The binder covers a patch of a nuclear transport factor 2 family protein from Alteromonadaceae, made up of the side of a helix, nearby loops and parts of the adjoining strands. It is an 82-residue minibinder that lays two helices against this surface.

Target sequence: MLRKSLLFIFMVFATTAFAHGFKSPEAAIESYITAVKTGSGKHIEMAFAESASIQYYDEQGEYKVYSRDSFAKLVNSGNEWDANIEITSLRKTGNAANATVEFTWGSENQKGYVDYLNLIYDGKSWHISDKVAQFVPRK

Starting binder sequence: NDDEGLSPEEKAEKRERKARRAAFQKELLAVVNKQRRHVATGDPSLKLDEDEDQMLDFALFNPELFPDNPDIQALLAALRAQ

Structure prediction before any mutation:
């Protein structure tokens, strides 16, 4: 009886011990990049803090606001997106960071976004705490 | 044969992504059809809720993220022309 109970406790503990944790702000941002390139809501949930805010102006000039969970649902399309996505700056001070991520896509590389991200380390994992972004035409 | 030479892990990831895509497209198609029926009939029970409206808006204004379903693309084009 005790050995069976101990095995069940180990199984439950083992599954909870596999909780994900990013060790750098770059790793959290790479999860976000993977999310949008592969249509993966799970990678949004991993990359963004639960309380995160996502805000941007889109190609039509419309202002968008999403929670992490709303954004994850909308991204979870499974569609591949062939975009060039680059971290163009990152500054880390202790447990806080900010980054700029630049997107370029389209058959003539004419479309883009500039993302400004804030990131925080919560004692276990780095997460994006908020995103503000702007569609930019590129030439 | 696009699966030729893929590892078992790569095949599993491809299947999982394809399943996500199918589920998302099914939900989006249901939302698009509900909106078309609402416009056509004026039936208030067919009005989109907030989540449905957000999904439709996302799809309408990010078309390059949904390139490969001709039924959905045709319905979105019809809604844009309203």

Nothing here is measured at the bench: all structures and effects on binding are computed. Each candidate makes one swap in the binder and is compared with the parent sequence, the best design up to that point.

Problem 1. Binder R21, on helix 1, hydrogen-bonds to the backbone of target S77 and G78 and rests against G78 and N79. What does R21Y do?

Solution. The modelled interaction gets stronger, and Y21 is carried forward. Tyrosine keeps the packing and the S77 bond but gives up the bond to G78. A flat ring may suit this loop better than a flexible, charged chain, though a new salt bridge from binder D51 to target K73 could also contribute.

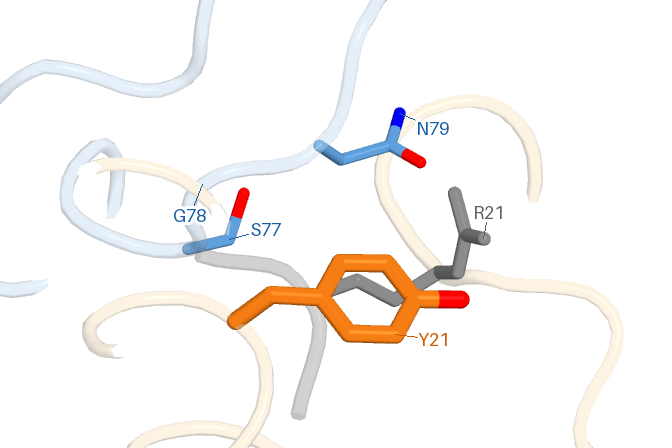
R21Y beside target S77, G78 and N79, with the old side chain gray, the new one orange and target residues blue. Here and below, any dashes link polar atoms that lie close in one sampled model; the text goes by what most predictions agree on, which may be fewer bonds.

Problem 2. Next door, binder R20 hydrogen-bonds to the backbone of target T38 and G39 and touches S40, N76 and G78. How does R20T fare?

Solution. Predicted affinity is far lower, and the candidate cannot be placed reliably on the target. Threonine is probably too short to reach the backbone groups that arginine holds.

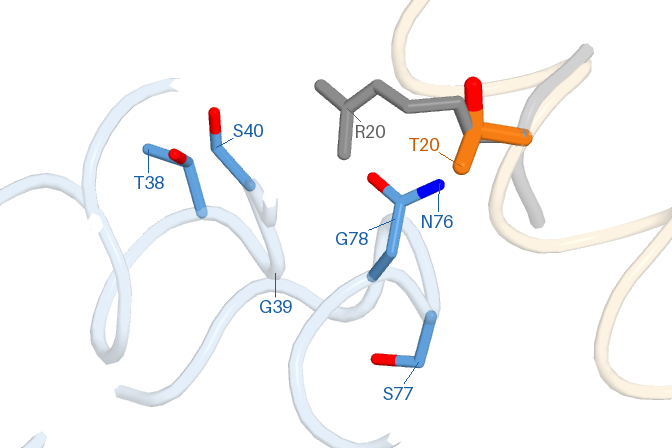
R20T, laid onto the parent sequence's pose, with target T38, G39, S40, N76, S77 and G78.

Problem 3. Binder F24, on helix 1, lies against target L74, N76 and S77. What follows from F24L?

Solution. The swap is computed to be highly unfavorable. No dependable arrangement of the complex emerges, so the new contacts are unknown. Since leucine is also hydrophobic, the ring's size and shape seem to matter.

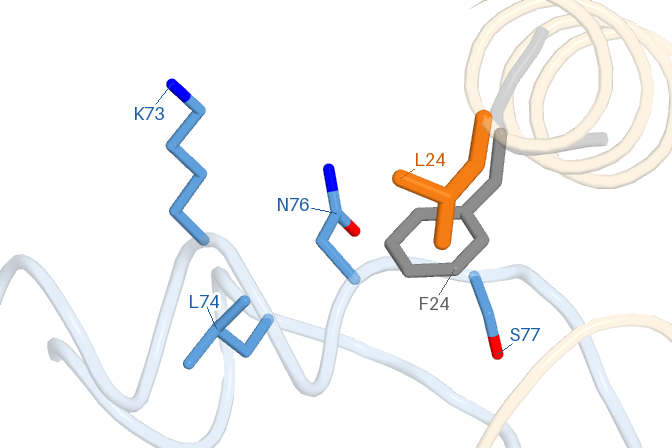
F24L with target K73, L74, N76 and S77.

Problem 4. On helix 2, binder Q54 touches target Y66 and L74. What is the effect of Q54M?

Solution. It is predicted to boost binding, and M54 joins Y21 in the parent sequence. Methionine keeps both contacts and adds target S70 and F71, while binder E50 engages target Y66 and S67. A nonpolar chain likely fits these aromatic and aliphatic neighbors better than an amide does.

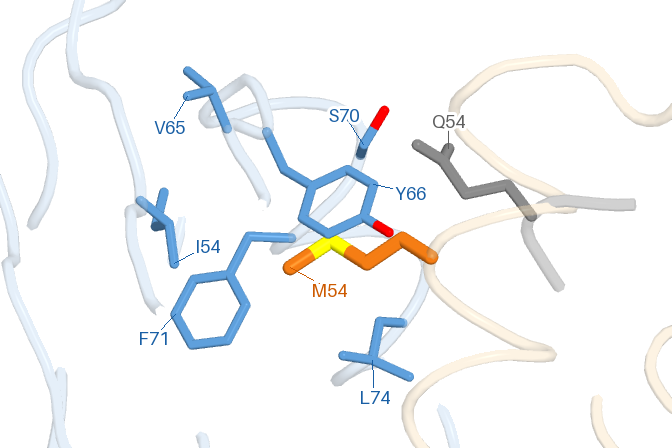
Q54M among target I54, V65, Y66, S70, F71 and L74.

Problem 5. Binder D51, on helix 2, sits against target S70 and K73, with a hydrogen bond to the first and a salt bridge to the second. What happens with D51E?

Solution. The modelled interaction gets much weaker. Glutamate retains the packing and salt bridge but loses the bond to S70. Its extra methylene probably pushes the carboxylate out of line with the serine.

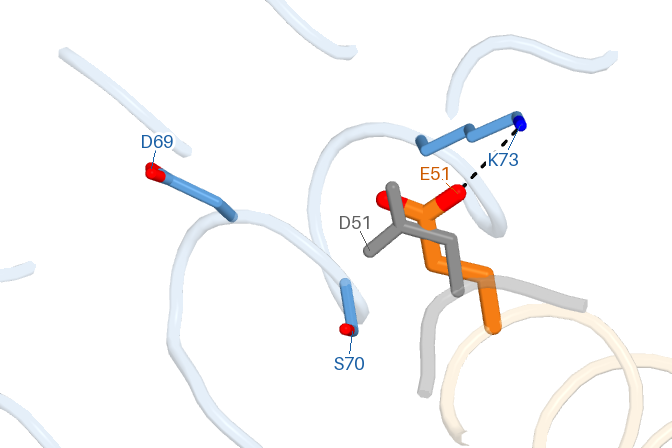
D51E near target D69, S70 and K73.

Problem 6. In the current parent sequence, binder Y21 makes only a backbone-to-backbone hydrogen bond with target S77. How does Y21W compare?

Solution. Predicted affinity is higher, so the parent sequence now carries W21 and M54. Tryptophan preserves that bond and leans on target S77 and N79, plausibly because its larger ring covers more surface. Binder R20 also trades its bond to target T38 for bonds to N76.

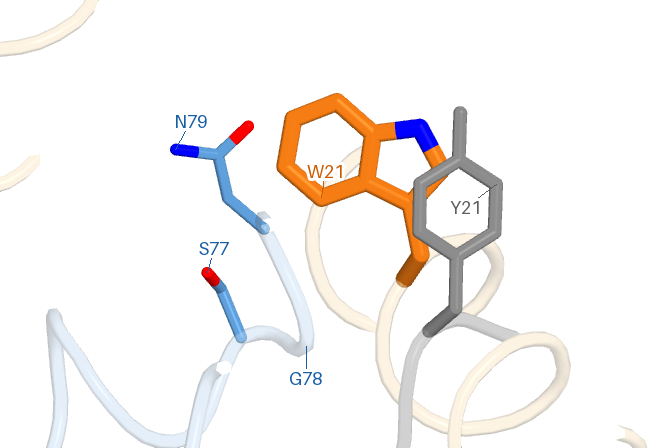
Y21W with target S77, G78 and N79.

Problem 7. Binder D51 still hydrogen-bonds to target S70 and pairs with the charge of K73. What does D51N change?

Solution. Predicted affinity is about the same, and D51 stays. Asparagine loses the salt bridge but still bonds to S70 and touches K73. Taken with the glutamate result, this suggests that length and hydrogen bonding matter more here than charge.

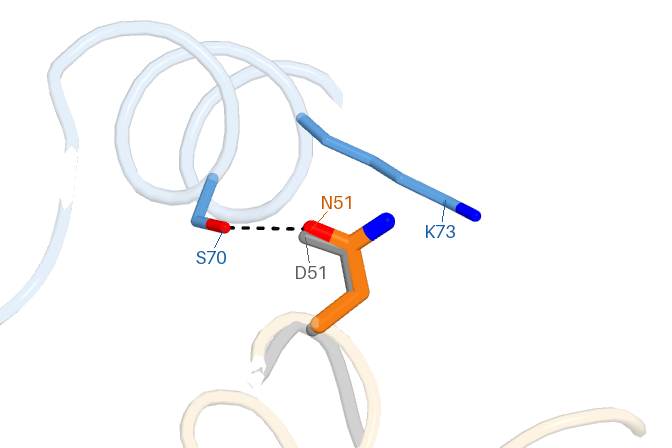
D51N beside target S70 and K73.

Problem 8. Binder E50, on helix 2, contacts target Y66 and S70 and hydrogen-bonds to S70 and to both the backbone and side chain of S67. What comes of E50V?

Solution. The swap is predicted to diminish binding sharply. Only the Y66 contact survives. Valine's side chain cannot form hydrogen bonds, so the missing links to the serines are the likely cause.

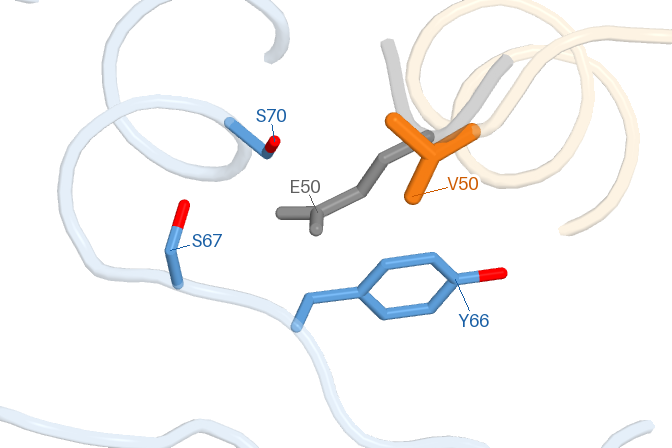
E50V with target Y66, S67 and S70.

Problem 9. Binder F58, on helix 2, presses against target L74. How does F58V fare?

Solution. The modelled interaction gets weaker. Valine still touches L74, so no lost partner at this position explains the result. The smaller side chain may simply bury less nonpolar surface.

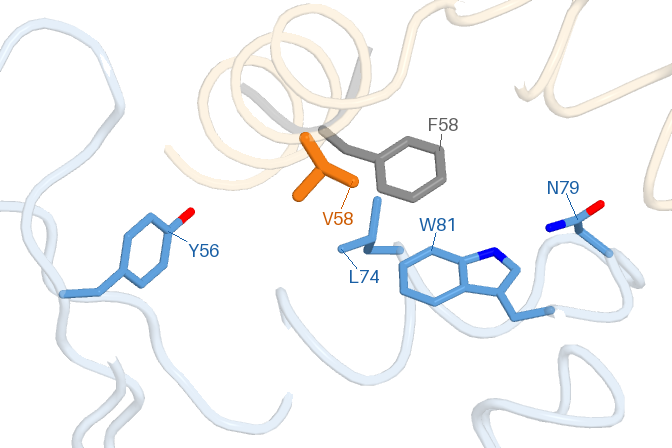
F58V near target Y56, L74, N79 and W81.

Problem 10. Binder M54 nestles among target Y66, S70, F71 and L74. What does M54Y do?

Solution. The swap is computed to be roughly neutral, and methionine remains. Tyrosine holds the same contacts and also reaches target Y56, while binder E50 loses its hydrogen bond to target S70. The gain and loss may cancel.

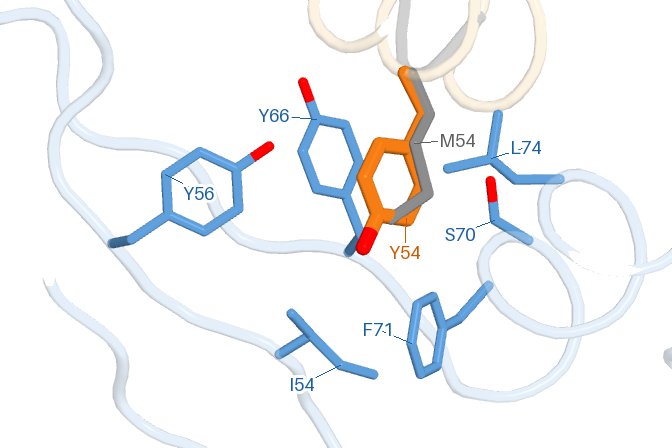
M54Y among target I54, Y56, Y66, S70, F71 and L74.

Problem 11. Binder M55, on helix 2, just grazes target L74. What is the effect of M55R?

Solution. Predicted affinity is lower. Arginine makes fuller contact with L74, and binder E64 gains contacts with target W105 and K111, although binder D53 stops packing against target Y66. The contacts give no clear explanation, but placing a charge beside a leucine and near the positive target K73 may be costly.

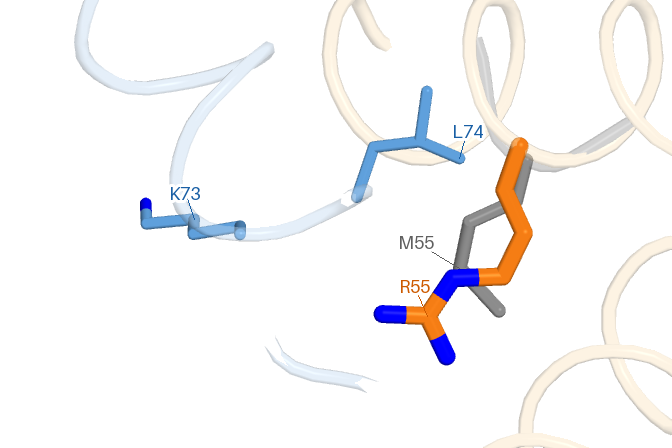
M55R beside target K73 and L74.

Problem 12. Binder E27, on helix 1, forms a salt bridge with target K73. What follows from E27K?

Solution. The modelled interaction is essentially unchanged, and the parent sequence keeps E27. Lysine finds no lasting partner on the target. The bridge apparently adds little, as is common for ion pairs exposed to water.

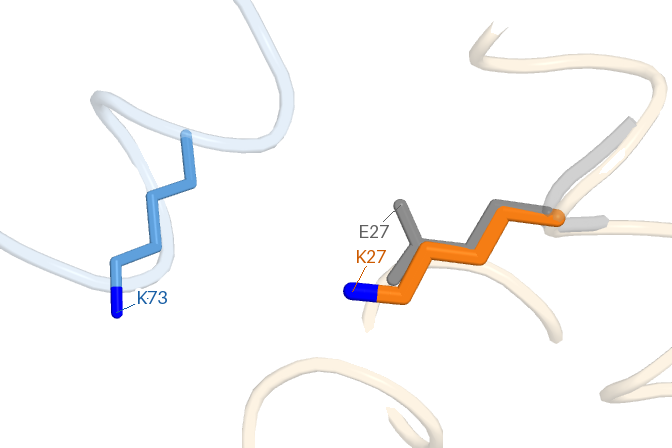
E27K with target K73.

Problem 13. Binder W21 lies against target S77 and N79 and shares a backbone hydrogen bond with S77. What happens with W21R, which restores the starting residue?

Solution. This swap is computed to be unfavorable. Arginine keeps the S77 bond, and both touches and bonds to target G78, but the packing against S77 and N79 disappears. Binder R20 also loses its bonds to target N76. Again, a ring seems worth more here than an added polar link.

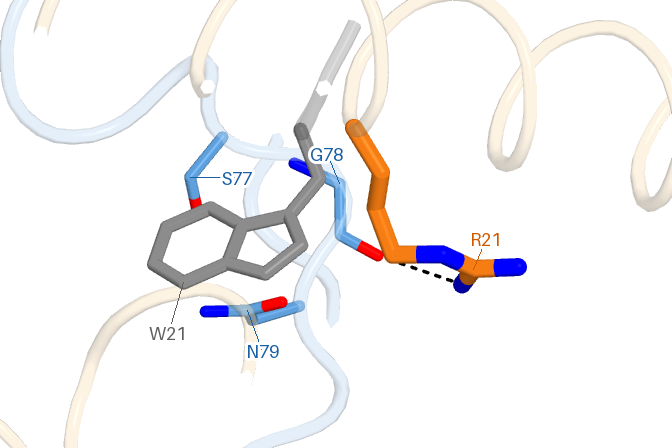
W21R near target S77, G78 and N79.

Problem 14. Binder F61, on helix 2, touches target E59, W105 and F135, and its backbone hydrogen-bonds to K111. How does F61D compare?

Solution. Predicted affinity holds about steady, and F61 is retained. Aspartate keeps the E59 contact and K111 bond, loses the aromatic partners and brings its negative charge close to target D58 and E59. The contacts do not explain why this is tolerated.

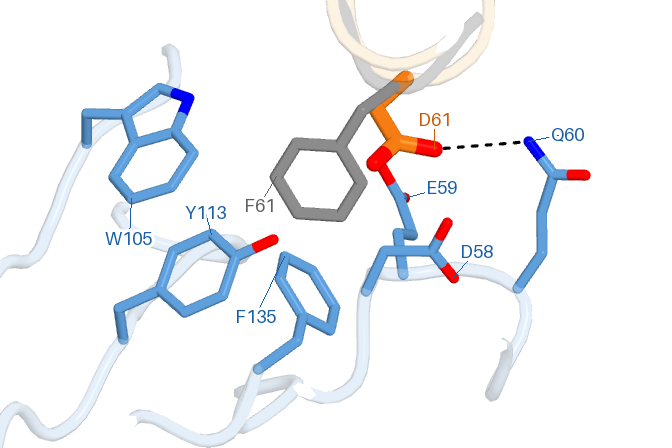
F61D with target D58, E59, Q60, W105, Y113 and F135.

Problem 15. Binder R20 now hydrogen-bonds to the backbone of target G39 and N76 and to the N76 side chain. What does R20L do?

Solution. It is predicted to diminish binding. Leucine settles against target N76, S77 and G78 without making any of those bonds. Its packing probably makes up for only part of the loss.

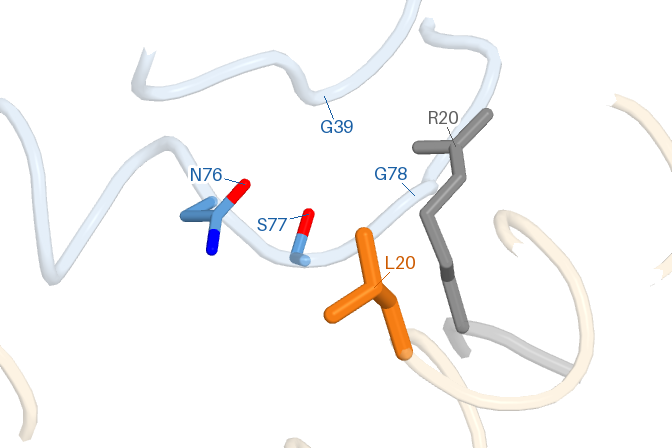
R20L beside target G39, N76, S77 and G78.

Problem 16. Binder D51 bonds to target S70 and bridges to K73. What does D51E do now that the parent sequence contains W21?

Solution. The modelled interaction again gets weaker, though less drastically than before. Glutamate touches both residues and keeps the salt bridge, yet once more lacks the S70 hydrogen bond. This supports the idea that the position needs a short polar side chain.

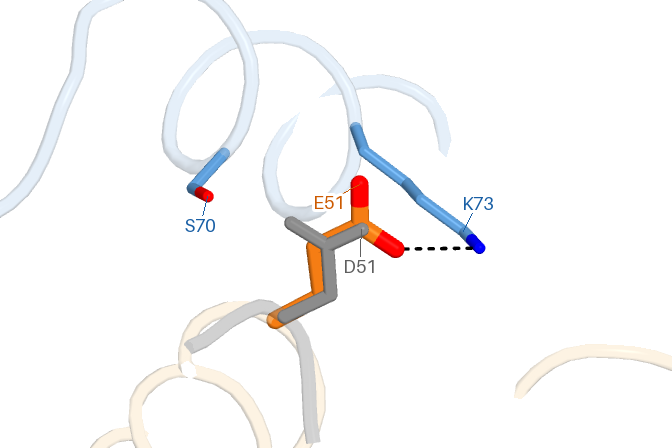
D51E with target S70 and K73.

Problem 17. Binder W21 covers target S77 and N79 alongside its backbone bond to S77. What comes of W21N?

Solution. Predicted affinity is lower. Asparagine keeps that bond and adds its own to the S77 backbone, but the packing is gone. As with arginine, hydrogen bonding appears to be a poor substitute for a broad aromatic face.

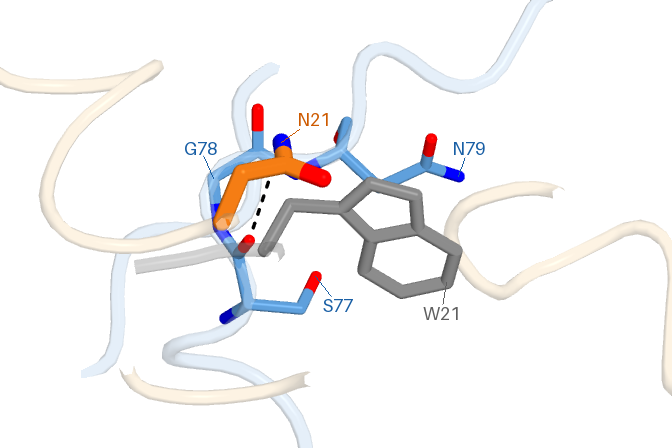
W21N near target S77, G78 and N79.

Problem 18. Binder R20 reaches out to hydrogen-bond with target G39 and N76. How does R20G fare?

Solution. The swap is computed to be strongly unfavorable. Glycine merely brushes target S77. It offers neither arginine's bonds nor leucine's packing, which may explain the larger penalty, and it could also loosen helix 1.

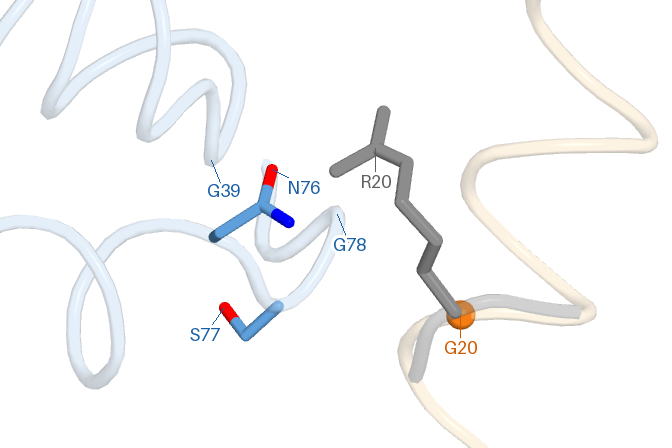
R20G with target G39, N76, S77 and G78.

Problem 19. Binder M54 contacts target Y66, S70, F71 and L74. What is the effect of M54F?

Solution. Modelled binding is about level, so M54 stays. Like tyrosine, phenylalanine adds target Y56 to these contacts while binder E50 loses its bond to target S70. Binder D53 also gives up packing against target Y66. The site seems to accept a ring without rewarding it.

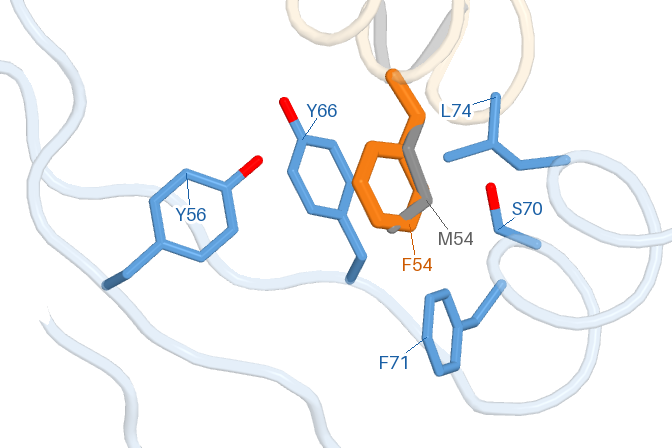
M54F among target Y56, Y66, S70, F71 and L74.

The best design overall is the candidate from Problem 6. It differs from the start by R21W+Q54M, has far higher predicted affinity, and its interface is modelled with confidence.

Final binder sequence: NDDEGLSPEEKAEKRERKARWAAFQKELLAVVNKQRRHVATGDPSLKLDEDEDMMLDFALFNPELFPDNPDIQALLAALRAQ

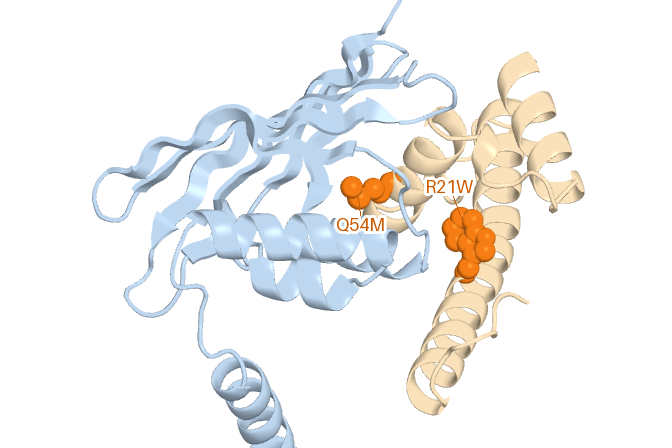
The whole final complex, with the target pale blue, the binder pale orange and the side chains changed by R21W+Q54M as orange spheres.

On binder helix 1, the predictions favor arginine at position 20 to hydrogen-bond with target G39 and N76, an aromatic ring at 21, preferably tryptophan, over target S77 and N79, and phenylalanine at 24 against target L74 and S77. On helix 2, they favor glutamate at 50 for target S67 and S70, and aspartate or asparagine at 51 to bond with S70. Position 54 suits a large, mostly nonpolar side chain among target Y66, F71 and L74, with methionine, phenylalanine and tyrosine performing alike, and position 58 prefers phenylalanine to valine against L74.

The predictions argue against shrinking binder positions 20, 24 or 58, replacing the ring at 21 with a polar chain, removing the hydrogen-bonding group at 50, lengthening 51, or placing glutamine at 54 or arginine at 55. Positions 27 and 61 each tolerate the one drastic swap tried. Overall, the computed preference is for bulky side chains around target L74 and S77, supported by hydrogen-bonding groups of suitable reach, with little dependence on either single salt bridge to target K73.